Redesigning a nanobody against a cyclase family protein

The target is a cyclase family protein from Actinomycetota, possibly a single domain of it.

Target sequence: MTLIDLSMTLSASTPVYPGDPSVVITVAAQMEADGFLDHSLALGTHNGTHIDAAGHMVPGGKMLDDYPLDQFVGRGVLVDARDGVDADQLRKQEISRGDMVLIWTGISDSLYSENYYERDPQVSQDAAEYLVSKGVNLVAVDAGSIDASPFPIHKTLLSGGVLLAENLVGLSQLQNATFEVWALPLNLQVEAAPARVVARILP

Starting nanobody, numbered sequentially along the chain: QVQLVESGGGLVQAGGSLRLSCAASGFTSNNYNMYWYRQAPGKEREWVAAINPDSSLAEYADSVKGRFTISRDNAKNTVYLQMNSLKPEDTAVYYCYVNNGERYWGQGTQVTVSA

A model of the two together, with the target as the first chain:
Amino acid sequence: MTLIDLSMTLSASTPVYPGDPSVVITVAAQMEADGFLDHSLALGTHNGTHIDAAGHMVPGGKMLDDYPLDQFVGRGVLVDARDGVDADQLRKQEISRGDMVLIWTGISDSLYSENYYERDPQVSQDAAEYLVSKGVNLVAVDAGSIDASPFPIHKTLLSGGVLLAENLVGLSQLQNATFEVWALPLNLQVEAAPARVVARILP
Amino acid sequence: QVQLVESGGGLVQAGGSLRLSCAASGFTSNNYNMYWYRQAPGKEREWVAAINPDSSLAEYADSVKGRFTISRDNAKNTVYLQMNSLKPEDTAVYYCYVNNGERYWGQGTQVTVSA
């Protein structure tokens, strides 16, 4: 079984969307003094690799714990979107109900740049509508955000019942692979949570 | 008002050392990570180092690991960057940074490393 980790490390160095809380880790117990190691963690729900629920952008929308567990897992589809993506490009791929669609932009190659969150994946409105019409479980992107204010792509996907994962890394490793995606967030009753997102390579 | 003031930059020969300081005011730094970034001519500003509130964890960009050390003195509300084994590619304006709910940058201090 081969697993590819598509997740950022959560630490002080994790890039943070402007205005969001930083990841703060502090010592709560030390091995020498206490006989065990323990840390306190403070973070925002959108730090690092994370999953957005409808409640993030849709008034009264579902929180993460309102989604069925099997919506966080599915057949993976890698879409090369380094020059953007529209519905015509997506139609060239076999995309089916329940798929986990990974939009590979290459933006993660510069995740420590000040401009990381300013880079636009260039996902068109018709691409988002197409993905909703196909009934995919989740759309993921290797960028800080799938779009910019006023976030029409977020709103289209989330109001259409599609989960959104952001801040993925390492998507280029999935070229020419058959894989499934496991995107399991912390089980929180809020609009988003950090997740360990992995691809399981299939024979 | 939050202010970050960097000092300690200058001209140094390759292989040399320099120590940068960042004096913070207008907030209590004890609860926040503190950061160093740098911007080389014609390039985007990039992360260099981070330190957590109690100094128990420090992180570095790959390009500076083993050569740079970040530290802080919370009583003085000050952050430091000790830069050793400097290379010409370390030439940049170095910025102190904090996110305390709002993003604040210092004015920067120039570091120039000659061959």

Every structure and binding effect described here is predicted by computation, not measured.

The first trial puts methionine in place of Ser56, a residue in the binder's CDR2 loop that only grazes the target's Val27. Predicted binding is far weaker, and the starting design remains the running best. The variant has no reliable modelled pose, so its contacts are unknown, but the longer side chain may fit poorly in this version of the loop.

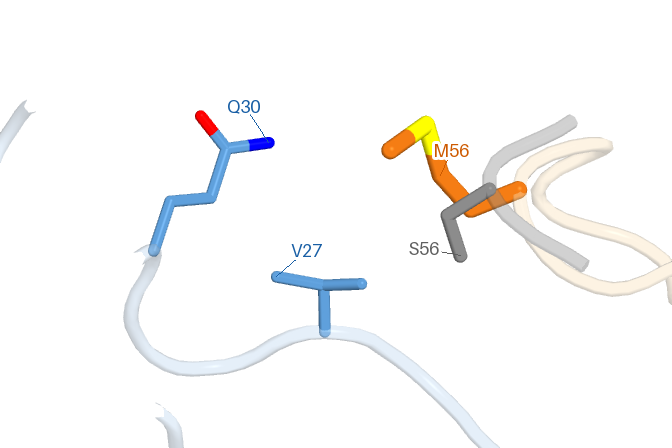
Methionine (orange) in place of the binder's Ser56 (gray), with target residues Val27 and Gln30 (blue). Throughout, dashed lines are the polar contacts of just the one model drawn; the text counts only contacts that most of the models share.

The second trial puts lysine in place of both Tyr35 and Asn99, alanine in place of Asp54 and glutamate in place of Arg103. Tyr35 hydrogen-bonds to the target's Ala12, Asn99 to its Asp20 and Ser22, and Asp54 to its Val27, while Arg103 rests on its Pro18. The variant scores far below the running best and cannot be placed with confidence. Lost hydrogen bonds and altered charges could both contribute, and no single change can be blamed.

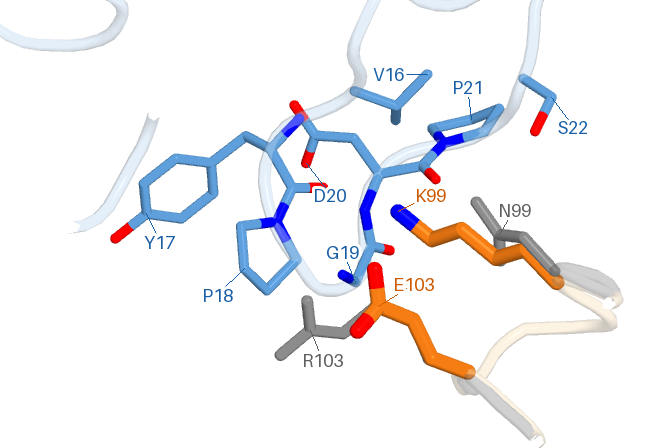
Lysine in place of Asn99 and glutamate in place of Arg103, laid onto the earlier pose beside target residues Val16 to Ser22.

The third trial puts aspartate in place of Thr28, a CDR1 residue with no lasting target contact. The change is predicted to be harmless but brings no gain, and it is not kept. Aspartate also stays clear of the target, which probably explains why the added charge matters so little.

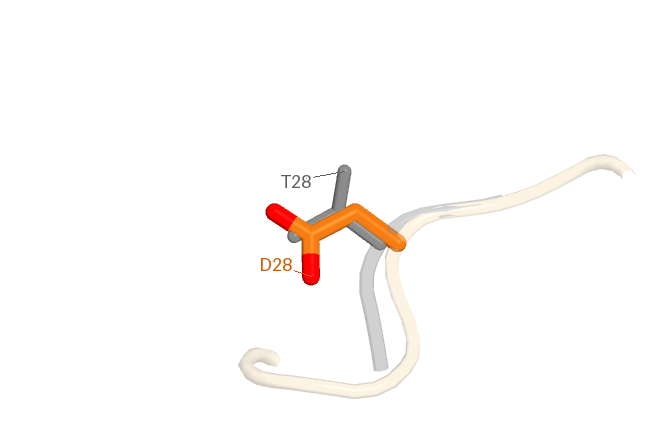
Aspartate in place of Thr28, with no target residue near enough to draw.

The fourth trial combines tyrosine in place of Asn31, which has no steady partner, with methionine in place of Ser56, at the edge of the target's Val27. Predicted affinity is much lower, and no dependable pose emerges. Since the methionine alone fares similarly, this says little about the tyrosine.

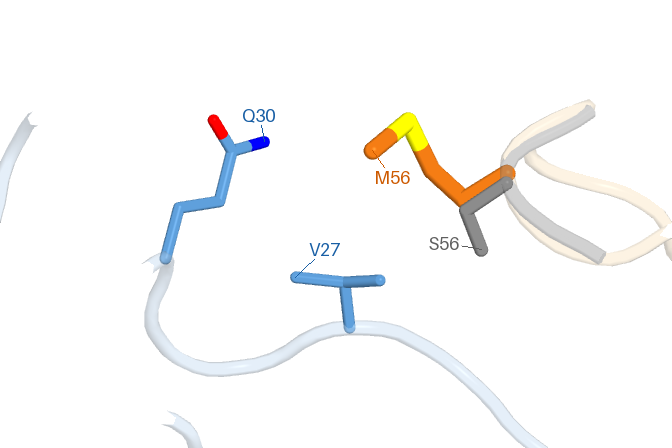
Methionine in place of Ser56, near the target's Val27 and Gln30.

The fifth trial puts proline in place of Asn52 in CDR2 and methionine in place of Gly101 in CDR3. Asn52 hydrogen-bonds to the backbone of the target's Ile25, and Gly101 brushes the target's Gly19. The pair is predicted to be helpful and joins the running best. The new residues touch those same partners only lightly. Elsewhere, the binder loses Asn33's packing on target Ala12, Glu44's salt bridge to target Arg119 and Arg45's backbone hydrogen bond to target Glu114. These contacts do not explain the gain. Proline may stiffen CDR2 in a useful shape, but neither change is tested alone.

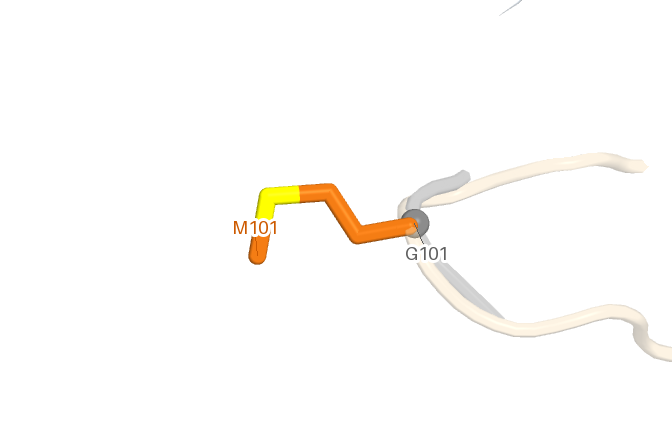
Methionine in place of Gly101, with no target residue near enough to draw.

The sixth trial puts methionine in place of Ser56, which in the running best now lies against the target's Val27. Predicted binding is stronger, and the change is kept. Met56 also packs against Val27, plausibly offering the valine more nonpolar surface than serine can. The same change is predicted to be very harmful in the starting design, so its value depends on its surroundings. The binder's nearby Pro52 may position the loop to accommodate it.

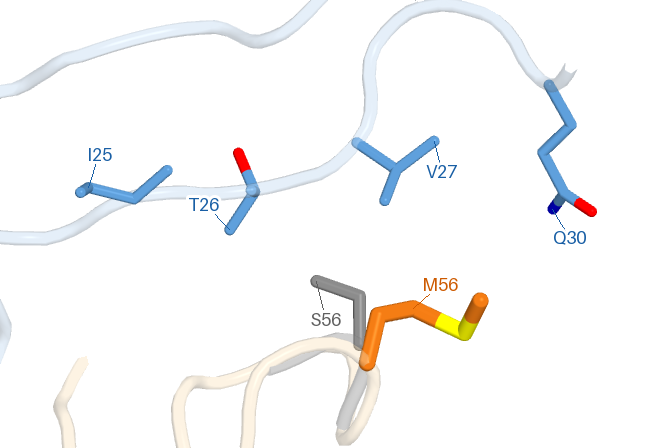
Methionine in place of Ser56, with the target's Ile25, Thr26, Val27 and Gln30.

The seventh trial puts valine in place of Pro53, which sits against Val24 and Thr26 on a target strand. The variant scores far below the running best, with no trustworthy pose. Valine is nonpolar and similar in size, so the site probably depends on proline's ring shape or its restraint of the backbone.

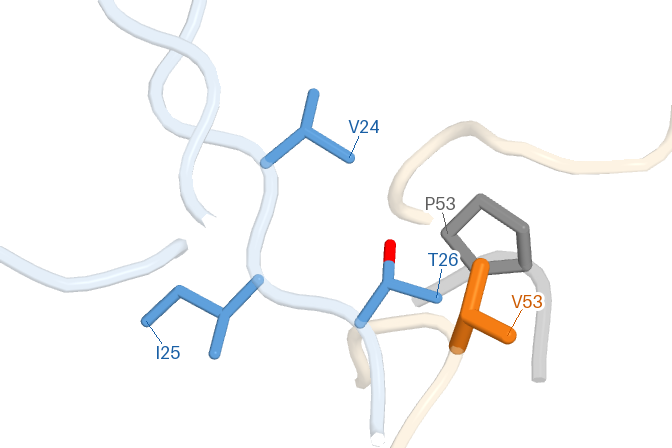
Valine in place of Pro53, with the target's Val24, Ile25 and Thr26.

The eighth trial puts leucine in place of Asn33, a CDR1 residue that hydrogen-bonds to the backbone of the target's Val23. This is expected to reduce affinity sharply, and the pose becomes uncertain. Leucine roughly matches asparagine in shape but lacks its amide, so it may leave a target backbone group without a partner.

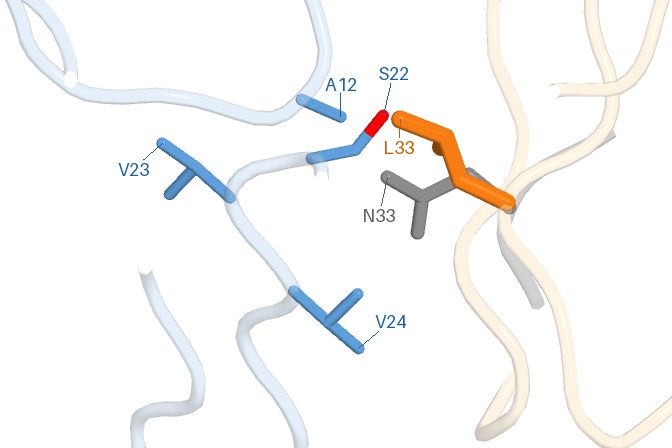
Leucine in place of Asn33, laid onto the earlier pose near the target's Ala12, Ser22, Val23 and Val24.

The ninth trial puts serine in place of Pro53 and phenylalanine in place of Leu57. The proline covers the target's Val24 and Thr26, and the leucine meets its Ile25. Predicted affinity is far lower, and the new contacts cannot be read. Losing the proline could suffice, as the seventh trial suggests, so the effect of phenylalanine is unresolved.

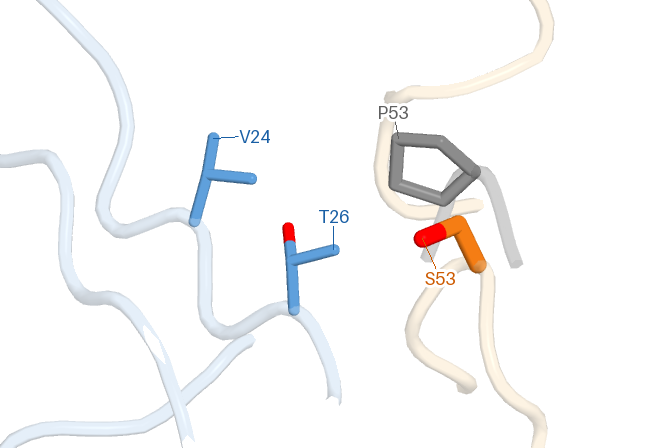
Serine in place of Pro53, with the target's Val24 and Thr26.

The tenth trial puts glutamine in place of Asn33, phenylalanine in place of Leu57, arginine in place of Glu59 and tyrosine in place of Arg103. Asn33 bonds to the target's Val23, Leu57 meets its Ile25, Glu59 hydrogen-bonds to its Ser11, Ala12 and Ser13, and Arg103 contacts its Val16 and Pro18. The set is predicted to be very harmful and yields no credible pose. Disrupted polar contacts are a likely cause, though the effects cannot be separated.

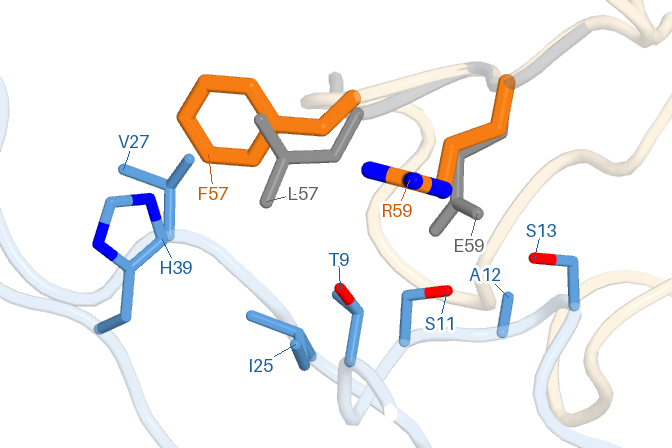
Arginine in place of Glu59 and phenylalanine in place of Leu57, laid onto the earlier pose near target residues including Ser11, Ala12, Ser13 and Ile25.

The eleventh trial puts lysine in place of Glu59, the CDR2 residue bonded to the target loop from Ser11 to Ser13. Predicted binding is much weaker, and the binder's placement is unclear. A carboxylate accepts hydrogen bonds from hydroxyls and backbone amides, whereas lysine's side chain only donates them, which probably suits this loop poorly.

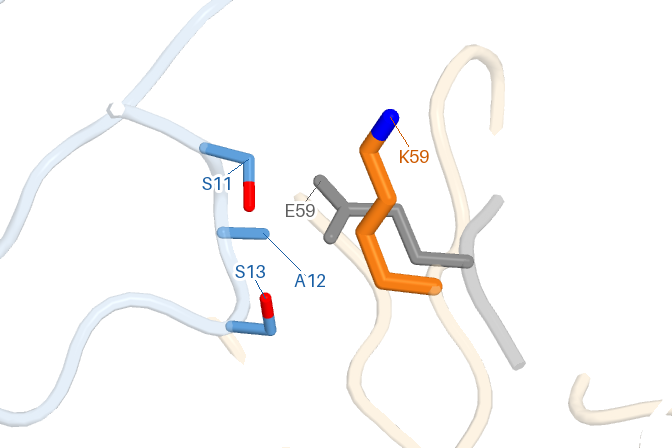
Lysine in place of Glu59, with the target's Ser11, Ala12 and Ser13.

The twelfth trial puts aspartate in place of Thr28, leucine in place of Tyr35, glutamine in place of Asn100 and the original glycine in place of Met101. Tyr35 packs against the target's Ala12 and bonds to its backbone, Met101 skims the target's Gly19, and the others make no steady contact. The variant scores above the running best, and all four changes are carried forward.

Leu35 only grazes the target's Ala12, Gly101 skims its Gly19, and Asp28 and Gln100 have no lasting partners. The binder's Asn33 regains its packing on Ala12, and its Glu44 now packs against and hydrogen-bonds to the target's Asn115. The binder's Glu59, however, loses its hydrogen bond to target Ser11 and its hold on Ala12. A smaller residue at position 35 may let the binder settle differently, but no change can be credited individually.

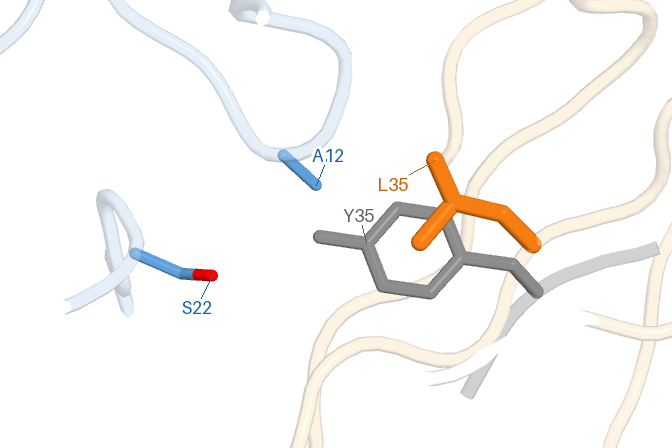
Leucine in place of Tyr35, with the target's Ala12 and Ser22.

The thirteenth trial puts leucine in place of Asp54 and tyrosine in place of Leu57. Asp54 lies against the target's Thr26 and bonds to the backbone of its Val27, while Leu57 meets its Ile25. The pair is expected to reduce affinity greatly, and no reliable pose is found. Leucine's side chain cannot supply the hydrogen bond, and an aromatic ring may crowd the strand; either could be responsible.

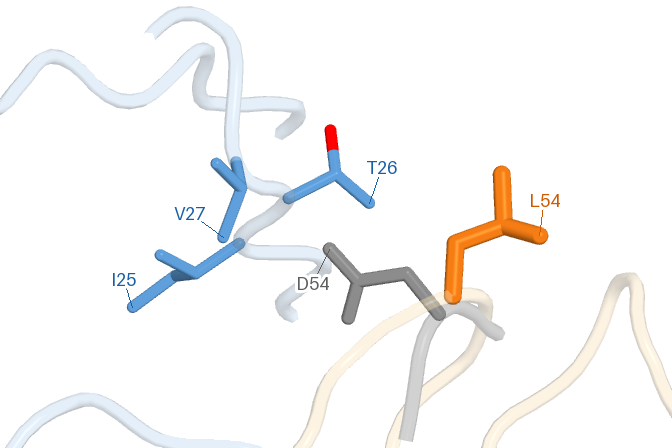
Leucine in place of Asp54, with the target's Ile25, Thr26 and Val27.

The fourteenth trial puts aspartate in place of both Asn33 and Glu59. Asn33 contacts the target's Ala12 and Val23, and Glu59 now simply rests against its Ser11. Predicted affinity is far lower, with the pose left in doubt. Both changes look conservative, yet aspartate lacks asparagine's hydrogen-bond donor and glutamate's reach, and either loss may matter.

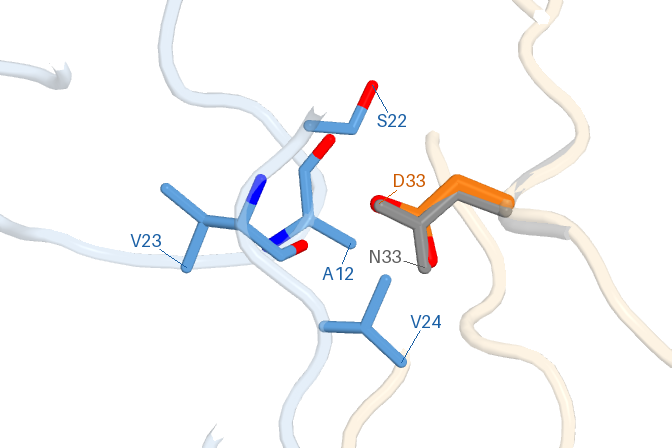
Aspartate in place of Asn33, laid onto the earlier pose near the target's Ala12, Ser22, Val23 and Val24.

The fifteenth trial puts tyrosine in place of Asn31, a CDR1 residue without a steady target contact. Predicted binding is about the same, and the running best stands. The tyrosine just reaches the target's Val24, apparently too lightly to matter.

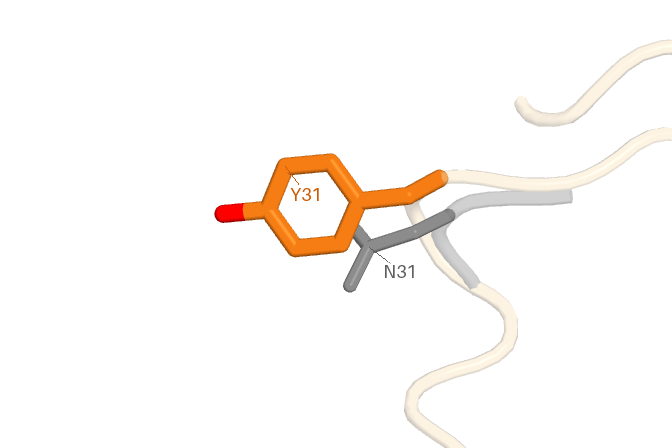
Tyrosine in place of Asn31, with no target residue near enough to draw.

The sixteenth trial puts lysine in place of Glu59, this time with the glutamate resting against the target's Ser11. The variant scores far below the running best and has no dependable pose. Glu59's earlier hydrogen bonds are already absent here, so their loss cannot be the whole explanation. Its charge and length may matter in themselves.

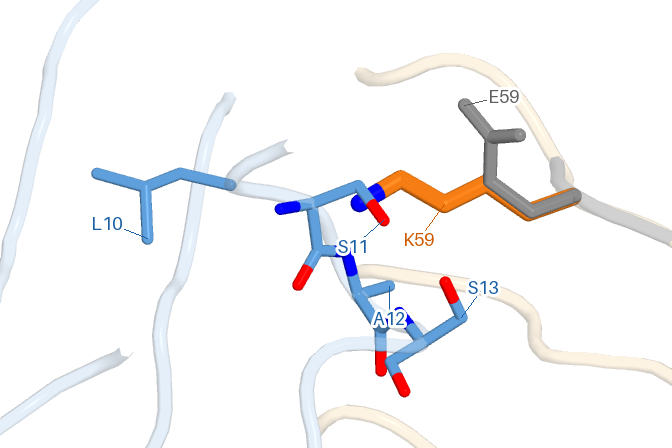
Lysine in place of Glu59, laid onto the earlier pose near the target's Leu10, Ser11, Ala12 and Ser13.

The best design overall comes from the twelfth trial and differs from the start by Asp28, Leu35, Pro52, Met56 and Gln100. Its predicted binding is far stronger than the starting design's, and its interface is modelled with moderate confidence.

Final sequence: QVQLVESGGGLVQAGGSLRLSCAASGFDSNNYNMLWYRQAPGKEREWVAAIPPDSMLAEYADSVKGRFTISRDNAKNTVYLQMNSLKPEDTAVYYCYVNQGERYWGQGTQVTVSA

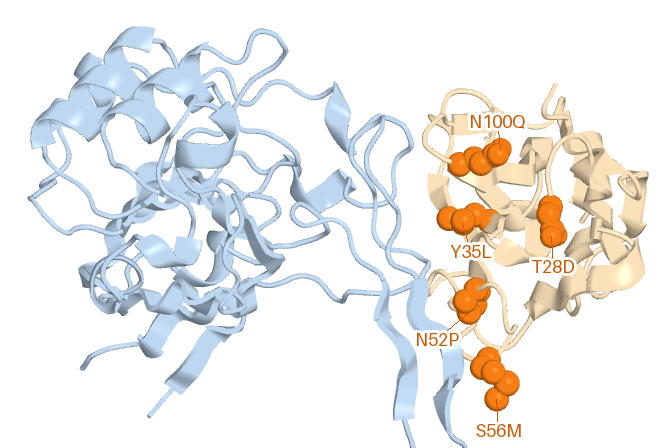
The final complex, with the target pale blue, the binder pale orange and the side chains that differ from the start as orange spheres.

The predictions favor a binder whose CDR2 fits the target strand from Val24 to Val27. That means proline at 53, a hydrogen-bonding aspartate at 54, aliphatic leucine at 57 and methionine at 56, the last favored only in designs that also carry Pro52. Against the neighboring target loops, they favor a neutral amide at 33 and glutamate at 59. The binder's Asn99 and Arg103 add hydrogen bonds to the target backbone, although neither is tested alone. Its framework residues Glu44, Arg45, Trp47 and Trp105, never varied, supply salt bridges and aromatic packing along the target stretch from Tyr112 to Arg119.

The clearest changes to avoid are leucine at 33, valine at 53 and lysine at 59. Aromatic residues at 57 and nonpolar ones at 54 are suspect, but appear only alongside other changes. Binder positions 28 and 31 tolerate the changes tried, with no predicted gain on their own.